# Changing a nanobody against a GspE N-terminal domain

The target is a type II secretion system protein GspE N-terminal domain-containing protein from Nitrospina sp.

Target sequence: MGYFRLGLNNRMREKMHFSTYLLENEFVTAEELESALREQQTLRPTLGELAMERGWVSRKGIFKILRSQYKASQKGKRFGEIAVGLDMLTVLQVDELVLSQNHPSNFIGEILLSQGKLSVSSLIKALSGFNKILKIQNTL

Starting nanobody, numbered sequentially: QVQLQESGGGLVQAGGSLRLSCAASGSISSIDYMTWYRQAPGKQREWVATMAFLGRAGYASSVEGRFTLSRDNAKNTVYLQMNSLKPEDTAVYYCNLRDRSGNYWGQGTQVTVSS

Here is the predicted structure of the unmutated complex.
């Protein structure tokens, strides 16, 4: 009953993505999945949104961080790195926000339902089949 | 609860413009994602555009560059400016709101683009 080191059950699920399962098992077409993935990216909360929700950074602070991202001296730096460099967030706060970016309402299955590309019954069937695959992986 | 009301649909000639409105009423969390979907007769529903917190917007490839989202926080309203309309844009347009508590749908507004 032990989990593998470093929470590998979650990482194994990420390696076998549900969206890949949907495509490979022909629950959706590639075009339908691409549309859902584009919407998912828009719905995924940004670190700035989550920081404001927690009261850690003001709206003006968010715009200061965003403006800094366009400076040549900040080339290639991500929002969290700049926020830490400006002393607006701590490294621990950024780590917590990164973990919080997975929001249940932006689950790809929900998005496909909302786009009308997948029925509720097909989603239930797909989840059942996907969970069976995860079960086999966990017994290895 | 949240109620959504779409407006601004109508009949327009190809190449024309329309502006759709989605007004939200009721109690809503501080994180609001408002999405436009559309459904043409005999076709499945299609994602059009999403407005997220801080004004970040995403668009389907079929409308990018022609449609623009904007927001009026004082009115709790999101607008979809639709330019260079094509007959393929003919559909019922639905407003959808997602937050941590659920999904809410408007009843839709008809857009008809004649050639």
């Amino acid at each position: 009953m032990g989990y593998f080191r470093l929470g590998l059950n979650n990482r194994m699920r990420e390696k076998m993505h549900f969206s890949t399962y949907l495509l490979e098992n022909e629950f959706v077409t590639a075009e339908e999945l691409e549309s859902a993935l584009r919407e998912q990216q828009t719905l995924r909360p940004t670190l700035g949104e989550l920081a404001m929700e927690r009261g850690w950074v003001s709206r003006k602070g968010i715009f200061k961080i965003l403006r800094s991202q366009y400076k040549a001296s900040q080339k290639g730096k991500r929002f969290g790195e700049i926020a830490v460099g400006l002393d607006m967030l701590t490294v621990l706060q950024v780590d917590e926000l990164v973990l919080s970016q997975n929001h249940p309402s932006n689950f790809i299955g929900e998005i496909l339902l909302s786009q009308g590309k997948l029925s509720v019954s097909s989603l239930i069937k797909a989840l059942s089949g996907f969970n069976k695959i995860l079960k086999i992986q966990n017994t290895l | 609860q949240v109620q959504l009301q779409e407006s601004g649909g109508g009949l327009v000639q190809a190449g024309g413009s329309l502006r759709l409105s989605c007004a939200a009423s009721g109690s809503i969390s501080s994180i609001d994602y408002m999405t436009w979907y559309r459904q043409a007769p005999g076709k499945q529903r299609e994602w059009v555009a999403t407005m997220a917190f801080l004004g970040r917007a995403g668009y389907a490839s079929s409308v990018e560059g022609r449609f623009t989202l904007s927001r009026d926080n004082a009115k709790n309203t999101v607008y979809l400016q639709m330019n260079s309309l094509k007959p393929e844009d003919t559909a019922v347009y639905y407003c959808n709101l997602r937050d941590r508590s659920g999904n809410y749908w408007g009843q839709g507004t008809q857009v008809t683009v004649s050639s």

All structures and effects described here are computed predictions, not measurements, and real binding may differ.

## I31H+T50H+G58L+R98W

How does I31H+T50H+G58L+R98W bind compared with the reference, the best design so far and initially the starting nanobody? It is predicted to bind far more weakly, with no reliable pose. In the reference, the binder's I31 and T50 rest against target E53 and T42, and G58 grazes T42. R98, in CDR3, forms a salt bridge with target E39 and a hydrogen bond with S114. Tryptophan cannot supply that charge, though any of these changes could contribute.

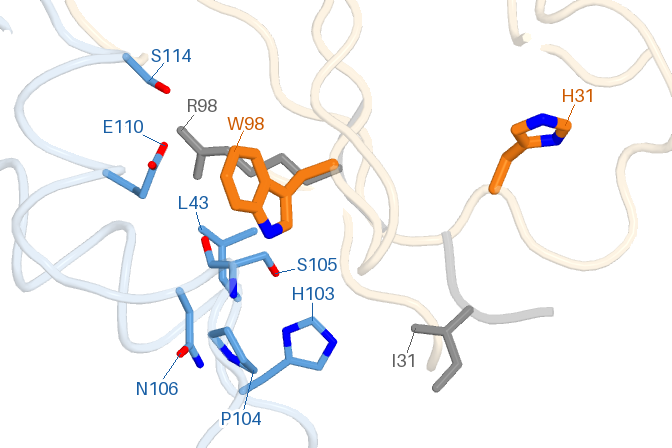
R98W and I31H overlaid on the reference pose near target L43, H103 and S114, with old side chains gray, new ones orange and target residues blue. Dashes in these pictures mark polar contacts in a single prediction; the text counts only contacts that most of the models share.

## Y33L+L54M+Y59D+D99E

How does Y33L+L54M+Y59D+D99E alter the interaction? The predicted interaction is greatly diminished, and the binder's placement becomes uncertain. Its Y33, in CDR1, lies against target L43 and hydrogen-bonds to E49. Leucine lacks both ring and hydroxyl, a plausible cost that cannot be separated from the other changes.

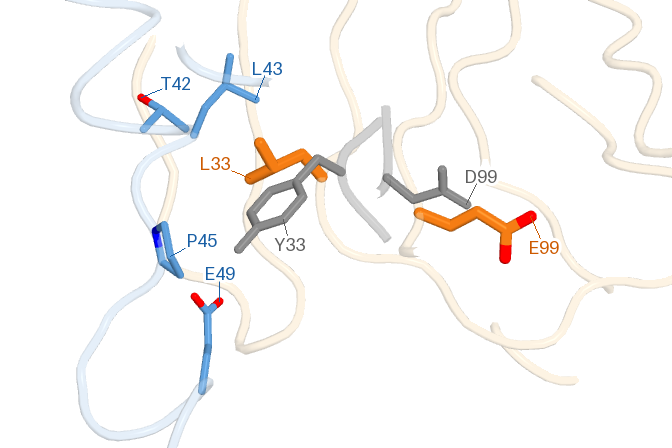
Y33L and D99E overlaid on the reference pose near target L43 and E49.

## R56Y

Would R56Y be a stronger or weaker candidate? Much weaker, the model suggests, and it finds no dependable pose. The binder's R56, in CDR2, hydrogen-bonds to the backbone of target T42 and R44, leans on T46 and forms a salt bridge with E49. Tyrosine probably cannot replace a positive group that donates several hydrogen bonds at once.

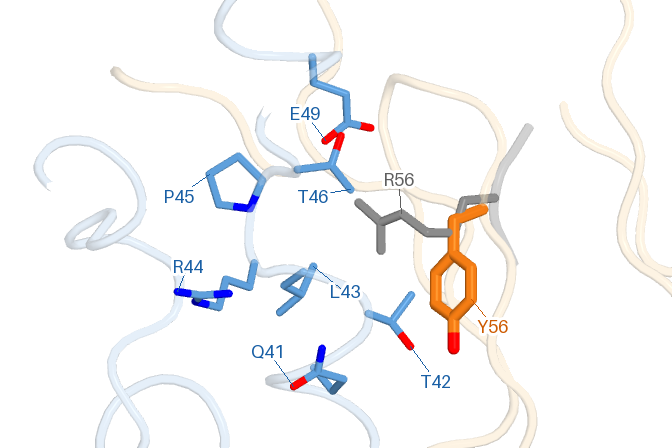
R56Y overlaid on the reference pose near target T42, R44, T46 and E49.

## A52N+L54I+R56N+R100Q

How does A52N+L54I+R56N+R100Q alter recognition of the target? Predicted recognition worsens, and the pose is unresolved. The binder gives up two arginines, R56 and R100, that paired with target E49 and E53. Neutral amides may suit this acidic helix poorly, although the neighbouring CDR2 changes could also matter.

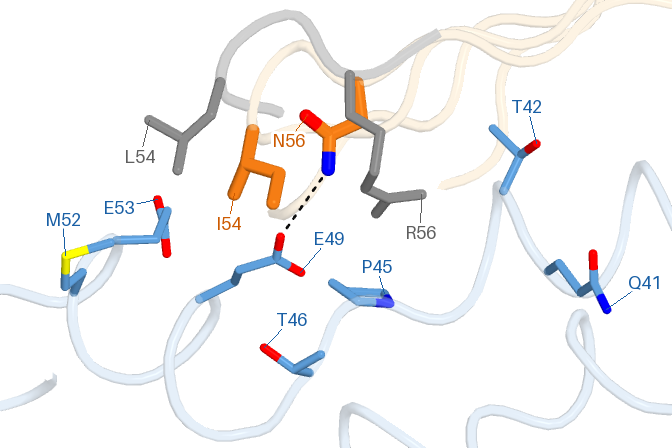
R56N and L54I near target T46, E49 and M52.

## I31L+R98W+R100L

Is I31L+R98W+R100L predicted to bind more strongly? No, it appears to bind far more weakly, without a trustworthy pose. Hydrophobic side chains replace the CDR3 arginines that paired with target E39 and E53, so lost charge pairing is a likely contributor.

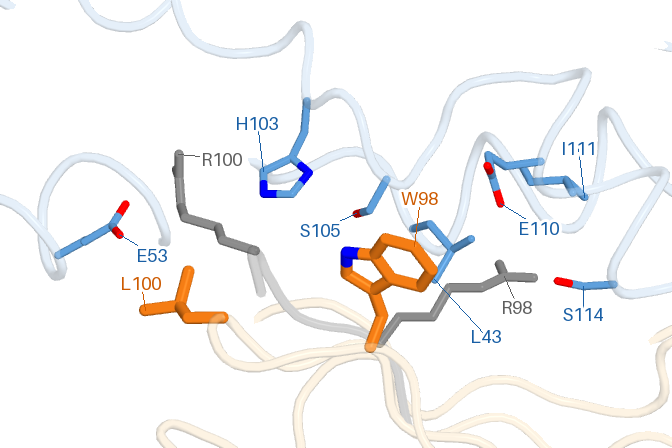
R98W and R100L overlaid on the reference pose near target E53, H103 and S114.

## Y33V+T35D+L54F+R98P

How does Y33V+T35D+L54F+R98P bind compared with the reference? More weakly, by prediction, and with no clear placement. The binder's Y33 and R98 both covered target L43, and their replacements are much shorter. T35D also puts an acid close to target E39, which may repel it.

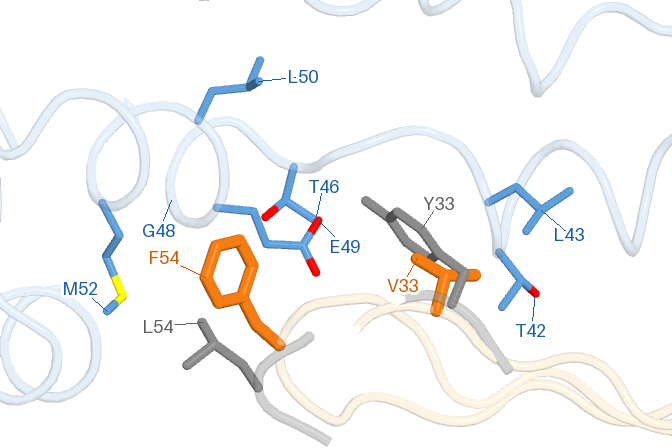
L54F and Y33V overlaid on the reference pose near target L43, E49 and M52.

## D99Y

How does D99Y alter the interaction? The predicted interaction is enhanced, and this mutant becomes the reference. In CDR3, D99 only brushed target S105, and tyrosine makes no lasting contact. The binder's F53 even loses its packing against target M52. The contacts do not explain the gain, which might arise from an altered loop shape.

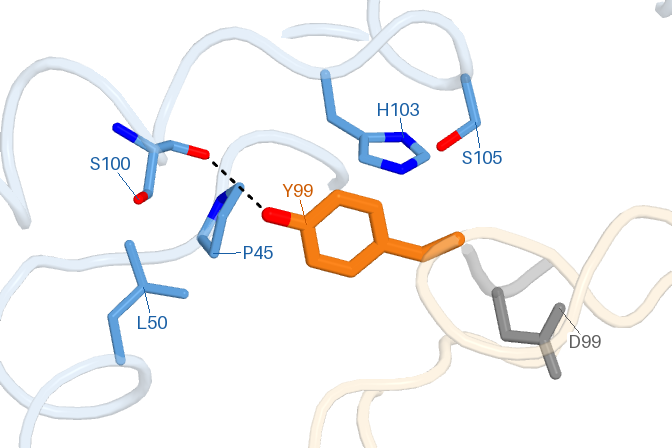
D99Y near target P45, H103 and S105.

## A57K+R98K+R100G

Would A57K+R98K+R100G be a stronger or weaker candidate? Weaker, according to the prediction. The binder's K98 keeps the salt bridge to target E39 but lacks arginine's hydrogen bond to S114 and packing against L43. Binder positions 57 and 100 make little contact before or after, R100 having already lost its target partners in this reference. Charge alone may therefore be insufficient at 98.

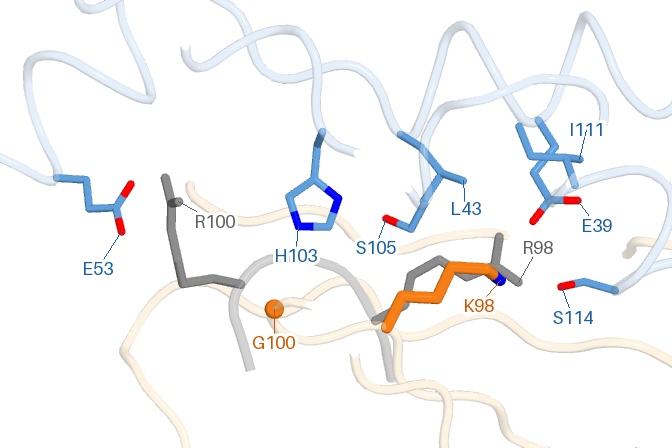
R98K and R100G near target E39, L43 and S114.

## Y33L+T35V+T50N+Y99D

How does Y33L+T35V+T50N+Y99D alter recognition? Predicted recognition worsens sharply, leaving no credible pose. The binder's Y33, T35 and T50 all bordered target L43, so these changes may spoil the fit around it. Y99D also undoes the earlier favorable change.

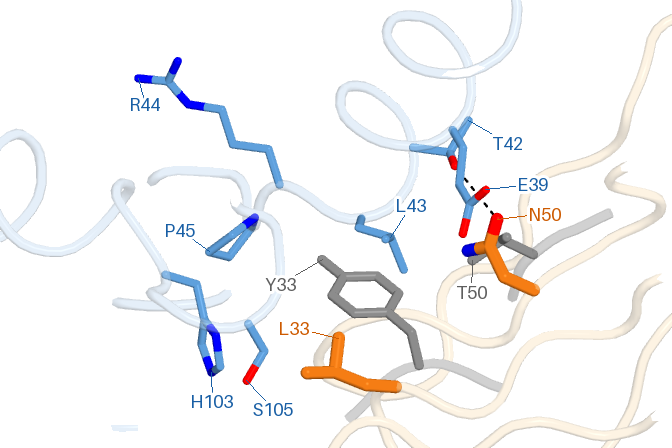
T50N and Y33L near target T42 and L43.

## A57T+Y59N+N103Q

Is A57T+Y59N+N103Q predicted to bind more strongly? Yes, it appears to, and all three changes enter the reference. In CDR3, N103 scarcely reached target E110, whereas glutamine, one carbon longer, hydrogen-bonds to E110 and S114. In CDR2, position 57 still grazes target T42 and position 59 keeps its backbone hydrogen bond to target R38. Glutamine's reach is a plausible explanation, but it is not tested alone.

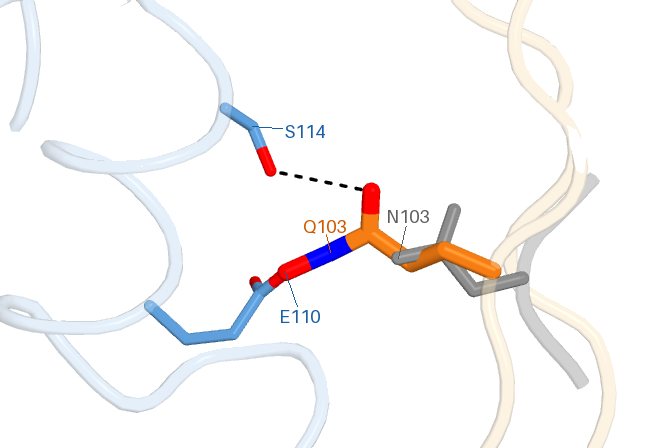
N103Q near target E110 and S114.

## I31L

How does I31L bind compared with the reference? It is expected to bind more weakly. By now the binder's I31 has no persistent contact, while leucine settles against target E53. That added contact does not explain the loss.

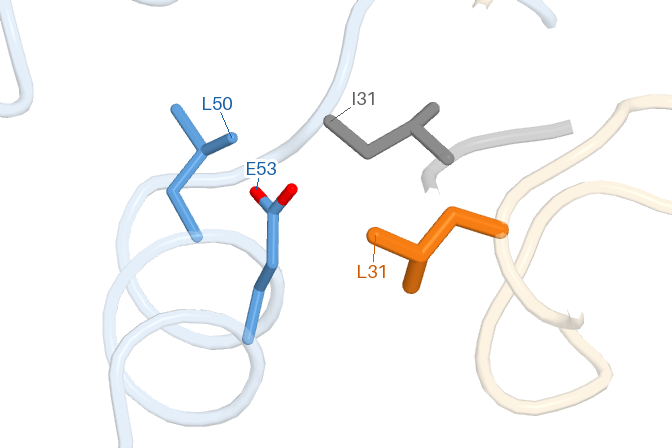
I31L near target L50 and E53.

## I31L+D32S+M34T+S101L

How does I31L+D32S+M34T+S101L alter the interaction? The modelled interaction is enhanced, and all four changes carry forward. The binder's L31 again meets target E53, while positions 32 and 34 stay out of contact. In CDR3, L101 packs against target P104, which serine did not engage, and leucine suits proline's nonpolar ring. The salt bridge from binder E64 to target R38 disappears. Since I31L alone was unfavorable, the gain presumably depends on its companions.

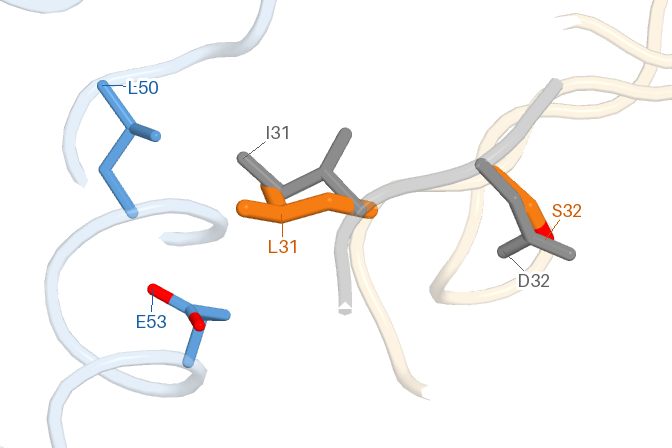
I31L and D32S near target L50 and E53.

## S32Y+N59Y+Q103N

Would S32Y+N59Y+Q103N be a stronger or weaker candidate? Far weaker, the prediction indicates. Shortening the binder's Q103 removes its hydrogen bonds to target E110 and S114, a likely part of the cost. Binder Y32 makes no lasting contact, and Y59 keeps the backbone bond to target R38. Elsewhere, binder Y33 trades a hydrogen bond to target L43's backbone for one to E49, and binder E64 regains target R38.

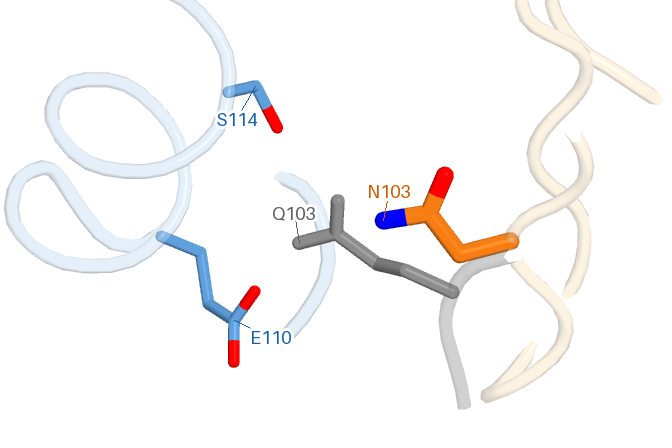
Q103N near target E110 and S114.

## F53V+R56K+R100N+Q103R

How does F53V+R56K+R100N+Q103R alter recognition? Predicted recognition worsens greatly, with no settled pose. The binder's F53 lay across target E49 and E53, and valine offers less surface. Lysine keeps R56's charge but probably cannot span its bonds to the backbone of target Q41, T42 and R44. The binder's well-placed Q103 goes too, so the cause remains open.

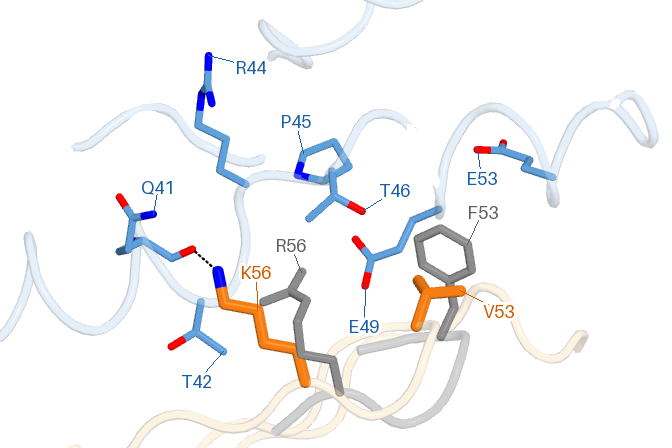
R56K and F53V near target Q41, T42, R44, E49 and E53.

## L31I+Y33S+T35H

Is L31I+Y33S+T35H predicted to bind more strongly? No, it appears far weaker, and its position on the target is uncertain. The binder's Y33 both covered target L43 and hydrogen-bonded to its backbone. Serine keeps a hydroxyl but probably lacks the reach, while histidine at 35 may crowd target E39.

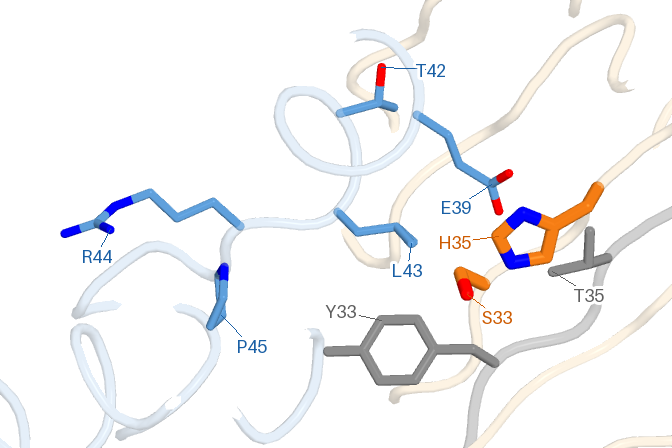
Y33S and T35H near target E39 and L43.

## A52Y+T57Y+R98V+R100E

How does A52Y+T57Y+R98V+R100E bind compared with the reference? Far more weakly in the model, which cannot place it reliably. Valine cannot reproduce binder R98's bonds to target E39 and S114. Tyrosines also replace two small CDR2 residues beside target T42, where space may be limited.

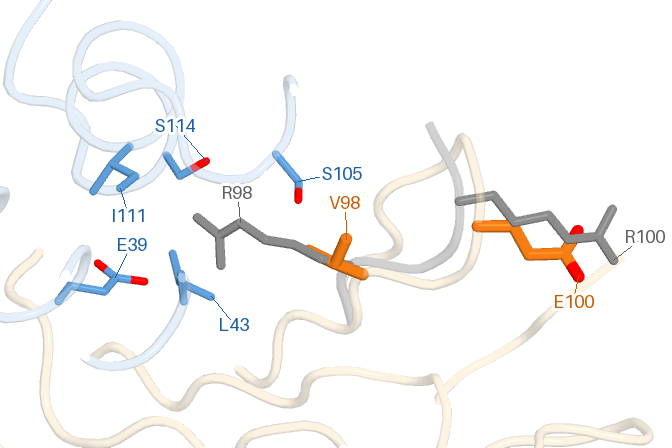
R98V and R100E overlaid on the reference pose near target E39, L43 and S114.

## G58L

How does G58L alter the interaction? The predicted interaction is greatly diminished. The binder's G58 only skimmed target T42, whereas leucine presses against target R38. Despite that contact, the added bulk may displace CDR2, or the loop may need glycine's backbone freedom.

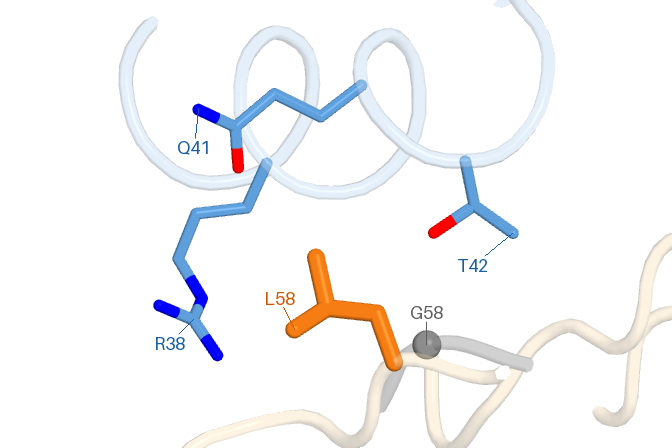
G58L near target R38, Q41 and T42.

## N59F

Would N59F be a stronger or weaker candidate? Weaker, by prediction. The backbone hydrogen bond to target R38 survives, and binder E64 and R98 gain salt bridges to target R38 and E110. These contacts do not account for the decline, though a small, neutral polar side chain may suit this position better than a ring.

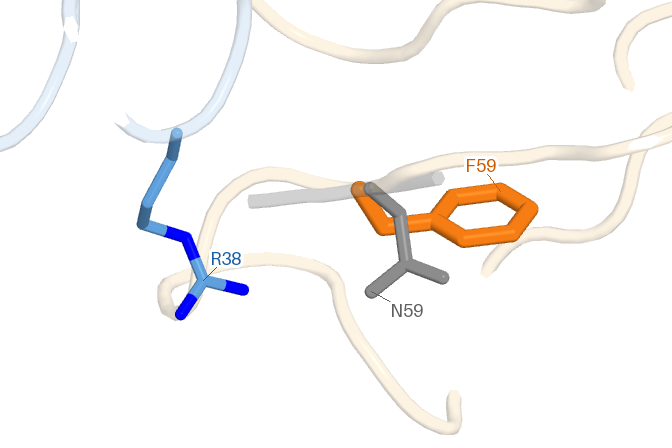
N59F near target R38.

## What the target wants from a binder

The best design carries I31L+D32S+M34T+A57T+Y59N+D99Y+S101L+N103Q. It is predicted to bind far better than the starting nanobody, with a confidently modelled interface.

Final sequence: QVQLQESGGGLVQAGGSLRLSCAASGSISSLSYTTWYRQAPGKQREWVATMAFLGRTGNASSVEGRFTLSRDNAKNTVYLQMNSLKPEDTAVYYCNLRYRLGQYWGQGTQVTVSS

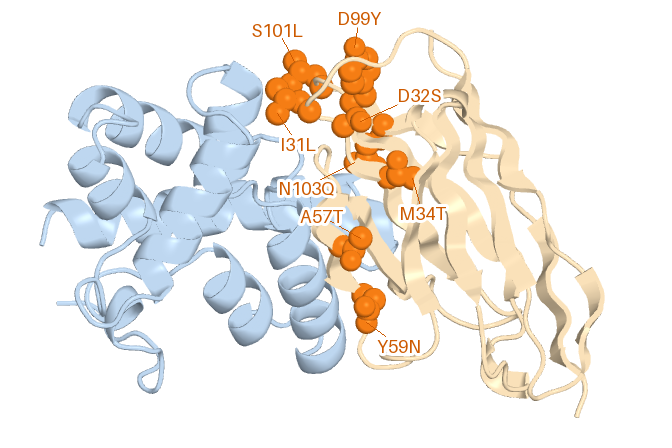
The final complex, with the target pale blue, the binder pale orange and the changed side chains as orange spheres.

The predictions favor a binder that meets the target's glutamates with long hydrogen-bond donors. Arginine at binder position 56 joins target E49 to the nearby backbone, and arginine at 98 links target E39 and S114. Glutamine at 103 reaches target E110 and S114. Of these positions, only 56 is changed alone, so the evidence there is the most direct.

Around these polar contacts, the favored binder has tyrosine at 33 against target L43, threonine at 50 against T42, and leucine at 101 against P104. Its F53 and L54 cover the target helix from E49 to E53. Framework residues Y37, R45, W47 and W105, never varied, together contact target R38, E39, S114, Q115 and K117.

The predictions also favor glycine at binder position 58, asparagine at 59 and tyrosine rather than aspartate at 99. They argue against replacing R56 or R98, shrinking Y33, or adding bulk at 58 and 59. An extra contact is not enough to justify a change, since I31L, G58L and N59F each add contacts on their own yet weaken predicted binding.